# Designing a nanobody against a bacteriophage protein

Target, a bacteriophage protein: MLNLKAVTAGLATVAALISAPSAHADRVDDYVAAYGQDAICPVLDEYPTNAGILGIVNHLVDSEGFTSYSAGLVIAHSVILFCPKHVSVLRKFADTYNGTRSV

Starting nanobody, numbered sequentially: QVQLVESGGGLVQAGGSLRLSCAASGATSILNAITWFRQAPGKEREFVAAVSLVADVTTYLPSVKGRFTISRDNAKNTVYLQMSSLKPEDTAVYYCGGITKDGIRRRDDYKYWGQGTQVTVSS

Structure prediction before any mutation:
């Protein structure tokens, strides 16, 4: 799974792309510090798509034990801090699952 | 171009405190985030903490959480690293680096590093 660099997950709960502080969610903060720049951002560099985001969320949920919500926080904080060019793909993802219908 | 200048380093006993500053000048509107790194002799550069300049988001190396606080003063274009409960293993040259809003971390982005500021923690 990890060697595919694409991870997918169930996702209607990924709400906070740029959030007020979810202050010290230790696992989220620790993961962002360890992997945001060196893993999350490179996957999005290669797969800057809804599928790329789903792939990361699925890995975080299935392999790392995050909830769908906290997986969304990991991705959002990693992008905000380390690869802000991907903010637009996160917004498109959120629009897709926030009540955006068929496209 | 952006210039980053670190200051505030020094010699301190274990358990002490220091506040580092990263002052940005030039075309600072292109900056998205400031990251602190440190490098001890013979070791690779290590991530310490990062702060977004556009959102209320920070993250820390786990070994410094609870001891270090990163903050920003956008009016002064300065980011601070407040270090407390310092340990000998925190001894390093501390660098701040800038991530641009287009999010490209190319070799050119490393030109936005200061000269570093030495932090020495004696036991």
């Amino acid at each position: 799974m990890l060697n595919l660099k694409a991870v997918t997950a169930g996702l209607a709960t990924v709400a906070a792309l740029i959030s007020a502080p979810s202050a010290h969610a230790d696992r989220v903060d620790d993961y962002v510090a360890a992997y945001g720049q060196d893993a999350i951002c490179p996957v999005l560099d290669e797969y800057p798509t809804n599928a790329g985001i789903l792939g990361i969320v699925n890995h975080l949920v299935d392999s790392e034990g995050f909830t769908s919500y906290s997986a969304g926080l990991v991705i959002a904080h990693s992008v905000i801090l380390f690869c802000p060019k991907h903010v637009s793909v996160l917004r498109k993802f959120a629009d897709t699952y926030n009540g955006t219908r068929s496209v | 171009q952006v210039q980053l200048v670190e200051s505030g380093g020094g010699l301190v006993q274990a358990g002490g405190s220091l506040r580092l500053s990263c002052a940005a000048s030039g075309a600072t509107s292109i900056l998205n985030a400031i990251t602190w790194f440190r490098q001890a002799p013979g070791k690779e550069r290590e991530f310490v903490a990062a702060v977004s300049l556009v959102a209320d988001v920070t993250t820390y190396l786990p070994s410094v959480k609870g001891r270090f606080t990163i903050s920003r003063d956008n009016a002064k274009n300065t980011v601070y690293l407040q270090m407390s409960s310092l340990k000998p293993e925190d001894t390093a040259v501390y660098y701040c680096g800038g991530i641009t809003k287009d999010g490209i971390r190319r070799r050119d982005d490393y030109k936005y590093w200061g000269q570093g500021t030495q932090v020495t923690v004696s036991s």

All structures and outcomes here are computed predictions, not measurements.

## Around target residues 80 to 85

Round 1 tests I104V in CDR3, and the predicted verdict is an improved binder. Ile104 has no stable contact, whereas Val104 forms a main-chain hydrogen bond with the target's Phe82. The smaller side chain may let the backbones approach. This variant becomes the parent sequence, the best design so far.

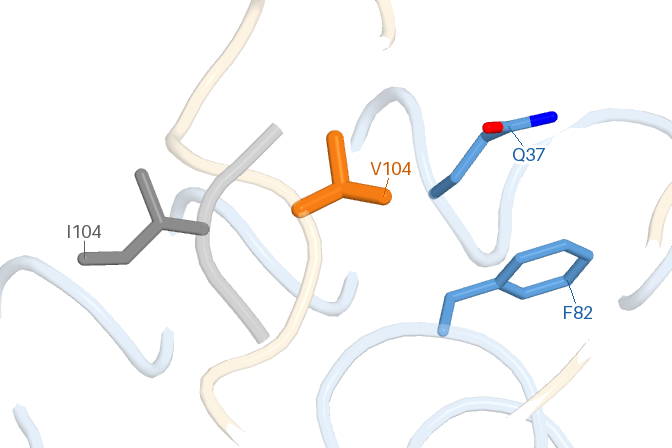
I104V near target Gln37 and Phe82, with the old side chain gray, the new one orange and target residues blue. The close-ups each come from a single predicted structure, whose polar contacts are dashed; the description keeps to bonds found in a majority of the models.

Round 2 combines N32F in CDR1 with K101S and D102E in CDR3, and is predicted to outperform the parent sequence. Phe32 gives up asparagine's hydrogen bond to the target's Ile80 backbone but still rests against Pro84. Positions 101 and 102 previously only graze the target's Lys85; now Ser101 bonds to it backbone to backbone, and the longer Glu102 forms a salt bridge. All three mutations are kept, though their contributions cannot be separated.

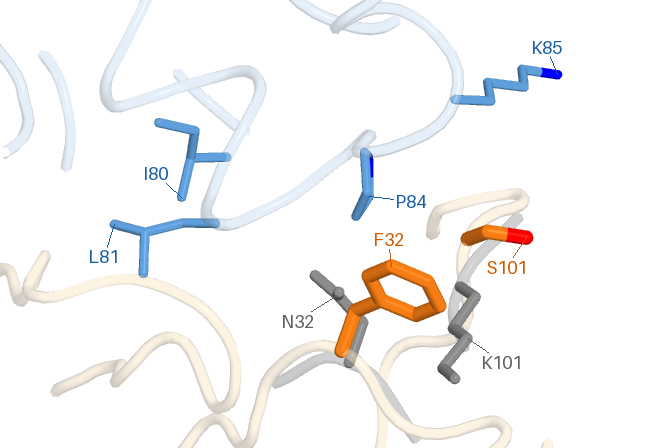
K101S and N32F with target Ile80, Leu81, Pro84 and Lys85.

## The Gln37–Asp45 region and the CDR2 patch

Round 3 makes Y110F in CDR3, which the model suggests greatly diminishes binding. Tyr110 lies against the target's Gln37 and hydrogen-bonds to it, while phenylalanine, lacking the hydroxyl, hardly reaches it. The binder's Arg105 also loses its salt bridge to target Asp45. Tyrosine stays.

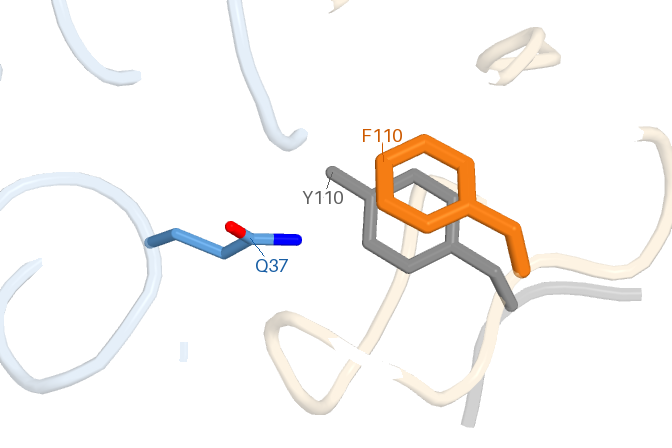
Y110F beside target Gln37.

In round 4, the CDR2 mutations S52W, D56S and V57A make the modelled binder far less sticky. Beforehand, Ser52 and Asp56 contribute little contact, while Val57 nestles against the target's His77, Ile80 and Leu81. The variant cannot be placed reliably and is discarded. Crowding by tryptophan or lost valine packing could be responsible, but neither is isolated here.

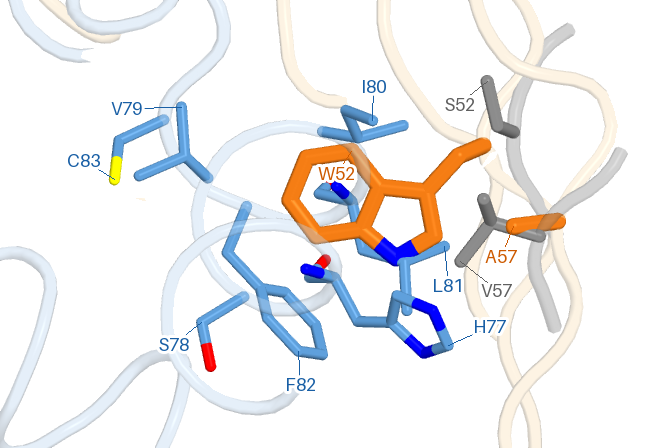
S52W and V57A overlaid on the earlier pose, beside target residues His77 to Cys83.

Introducing R105G into CDR3 in round 5 decreases predicted affinity. Arg105 lies along the target's Pro42 and pairs its positive charge with Asp45. Glycine can do neither and merely skims this surface, so arginine is retained.

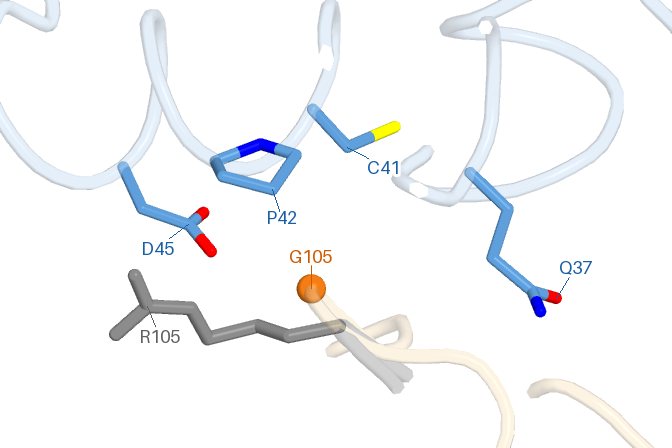
R105G with target Gln37, Cys41, Pro42 and Asp45.

Round 6 tests the neighboring R106G, and the computed verdict is a better binder. Arg106 only brushes the target's Gln37 and Asp38. Gly106 makes a main-chain hydrogen bond with Gln37, and the binder's Arg107 gains a backbone-mediated bond to Asp38. Glycine's flexibility probably lets the loop settle closer, and the mutation is carried forward.

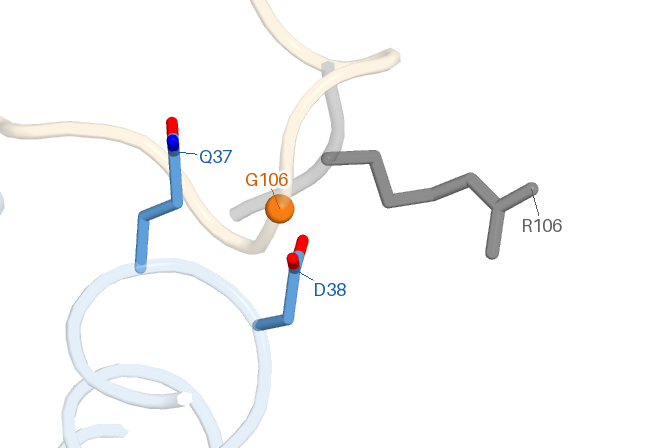
R106G near target Gln37 and Asp38.

## Along CDR3 and CDR1

The G103T variant of round 7 is predicted to fall far short of the parent sequence. Gly103 in CDR3 has only faint contact with target residues Phe82 to Pro84, yet threonine leaves the complex without a dependable pose. The loop may need glycine's small size or unusual backbone angles, so glycine remains.

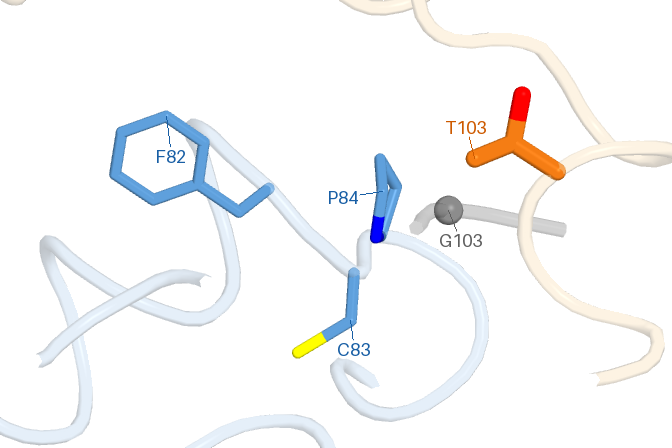
G103T overlaid on the earlier pose, with target Phe82, Cys83 and Pro84.

According to the model, T28V in round 8 likely has no appreciable effect on binding. Neither threonine nor the similarly shaped valine makes lasting target contact from this CDR1 position. The parent sequence stands.

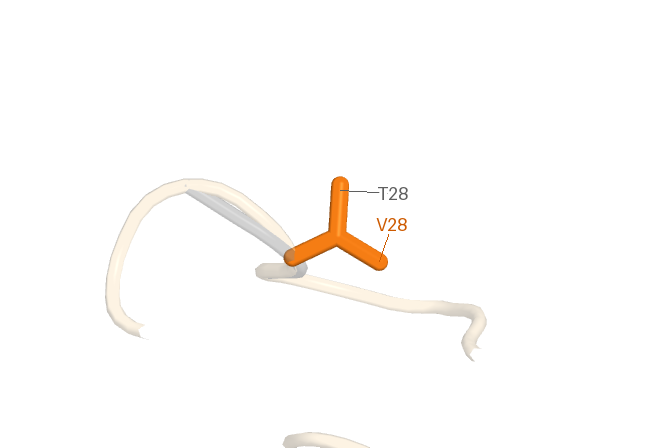
T28V, with no target residue close enough to be drawn.

Round 9 repeats Y110F, now alongside Gly106, and it makes the modelled binder much less sticky. The ring stays against the target's Gln37 this time, but the hydrogen bond disappears. Binder residues 101, 102 and 104 also lose their bonds to target Lys85 and Phe82, suggesting that the hydroxyl helps position the whole loop. The mutation is rejected.

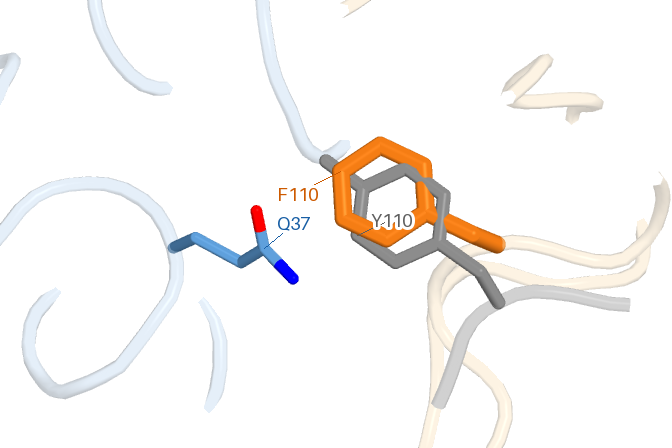
Y110F and target Gln37, with the old binder overlaid on the new pose.

Introducing S101G in round 10 sharply lowers predicted affinity. The main-chain bond from binder position 101 to target Lys85 vanishes, as do the Glu102 salt bridge and the backbone bonds of Val104 and Gly106. Serine, which is kept, may be small enough to fit where lysine did not while restraining the loop more than glycine.

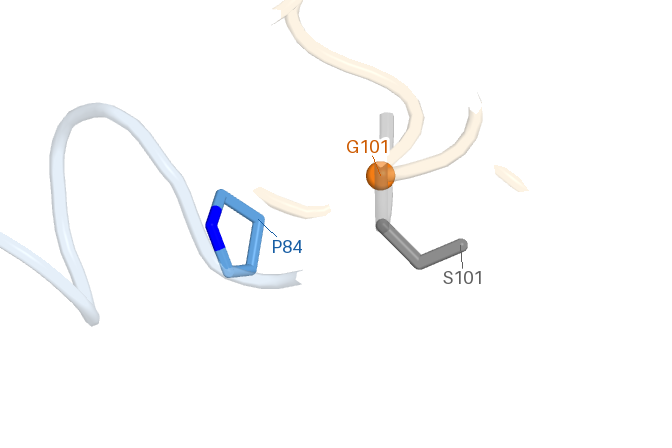
S101G near target Pro84.

Round 11 tests R107V in CDR3, and the predicted verdict is an improved binder. Arg107 has a salt bridge and a hydrogen bond to the target's Asp38, whereas valine scarcely meets it. Meanwhile, the binder's Val104 gains packing against target Phe82. A better-seated loop may outweigh the lost bonds, though the contacts do not settle this. Val107 joins the parent sequence.

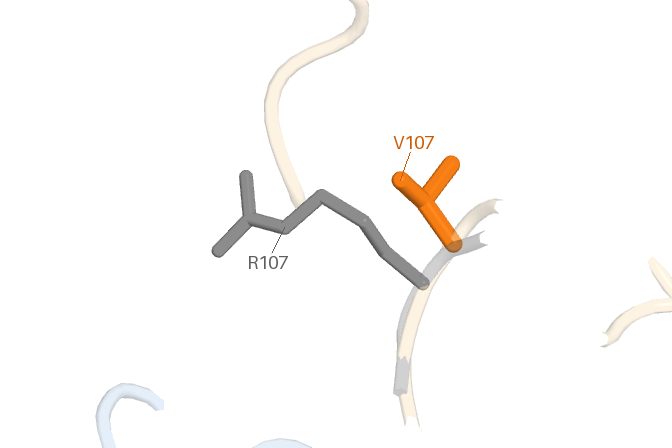
R107V, with no target residue near enough to be drawn.

## Nonpolar and polar contacts across the loops

The V57G variant of round 12 is predicted to underperform the parent sequence badly. Removing this CDR2 side chain takes away the nonpolar surface that meets the target's His77, Ile80 and Leu81, and no reliable pose emerges. A single mutation thus points to Val57 as an anchor, and it stays.

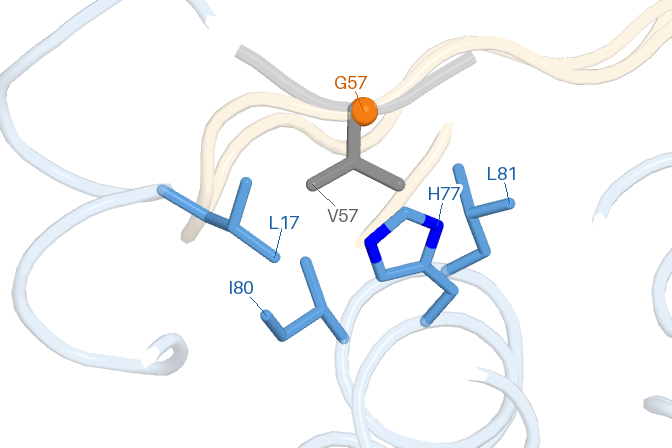
V57G overlaid on the earlier pose, with target Leu17, His77, Ile80 and Leu81.

Round 13 restores arginine with G106R, which the model indicates greatly weakens binding. The main-chain bond to the target's Gln37 goes, and the binder's Val104 loses its packing with Phe82. Neighboring Arg105 gains contacts with target Cys41 and Phe82, apparently without compensating. As in round 6, glycine is preferred.

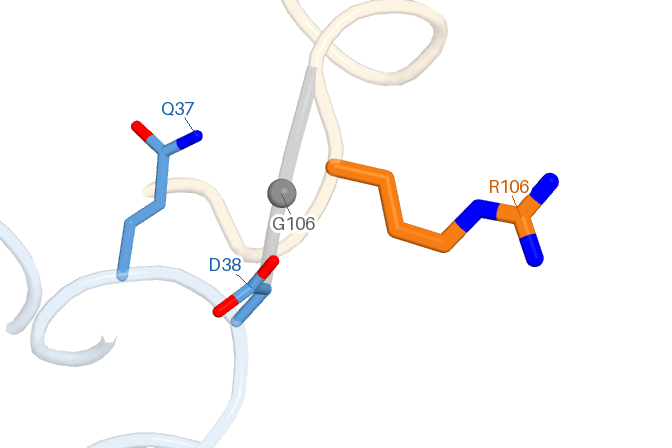
G106R beside target Gln37 and Asp38.

In round 14, F32Y leaves the modelled binder about as sticky as before. Either aromatic ring in CDR1 leans on the target's Pro84, and the added hydroxyl finds no target partner. Phe32 is retained.

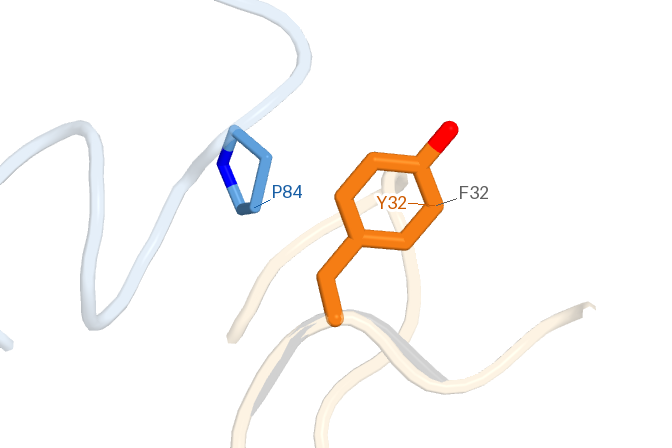
F32Y beside target Pro84.

Introducing T59S into CDR2 in round 15 markedly decreases predicted affinity. Thr59 hydrogen-bonds to the target's Asp29 and to the backbone at Asp29 and Ala33, while fitting against its Val32, Ala33, Leu81 and Phe82. Serine retains only a glancing contact with Leu81, and the pose shifts. Threonine stays; its methyl group probably both fills space and orients the hydroxyl.

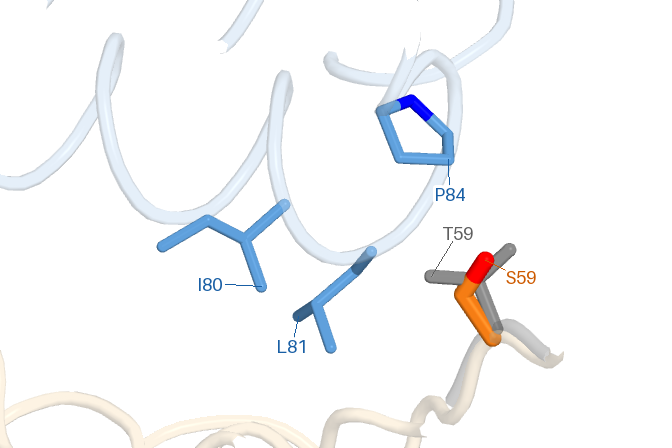
T59S with target Ile80, Leu81 and Pro84, the old binder overlaid on the new pose.

Round 16 tests E102Y in CDR3, and the computed verdict is a severely impaired binder. Uncharged tyrosine cannot replace glutamate's salt bridge to the target's Lys85, and the binder's Thr59 also loses hydrogen bonds. The mutation is dropped.

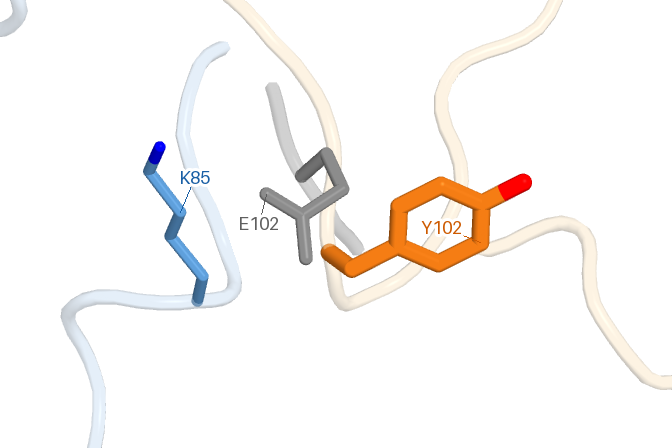
E102Y beside target Lys85.

## The complete interface

The best design comes from round 11 and carries N32F, K101S, D102E, I104V, R106G and R107V. It has a confidently modelled interface and is predicted to bind far better than the starting nanobody.

Final sequence: QVQLVESGGGLVQAGGSLRLSCAASGATSILFAITWFRQAPGKEREFVAAVSLVADVTTYLPSVKGRFTISRDNAKNTVYLQMSSLKPEDTAVYYCGGITSEGVRGVDDYKYWGQGTQVTVSS

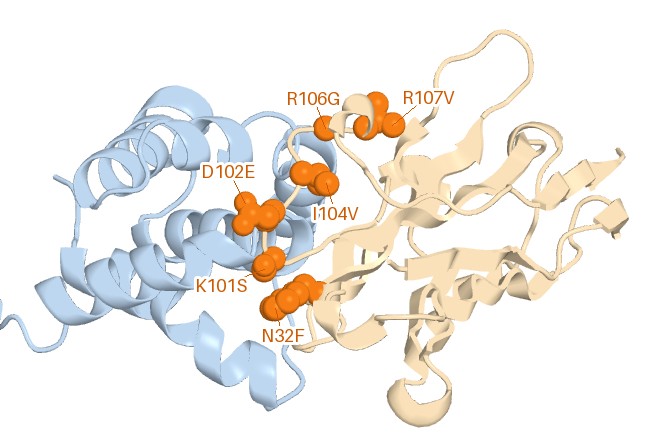
The final complex, with the target pale blue, the binder pale orange and the mutated side chains as orange spheres.

The predictions favor a binder that covers the target's Ile80–Phe82 patch with nonpolar groups. Val57 and Thr59 appear central, with threonine supplying both packing and hydrogen bonds. Phe47, Ala50, Ile99 and Val104 also gather around target Phe82, and either phenylalanine or tyrosine at binder position 32 suits target Pro84.

In CDR3, they favor Glu102 opposite target Lys85, Arg105 opposite Asp45, and the Tyr110 hydroxyl at Gln37. Small residues, namely Ser101, Val104 and Gly106, suit the main-chain bonds to the target, and Gly103 is best left alone.

The changes to avoid are trimming binder positions 57 or 59, removing the charges at 102 or 105 or the hydroxyl at 110, and enlarging the glycines at 103 or 106. Neither flexibility nor charge is favored everywhere: serine is preferred to glycine at 101, and valine to a salt-bridging arginine at 107.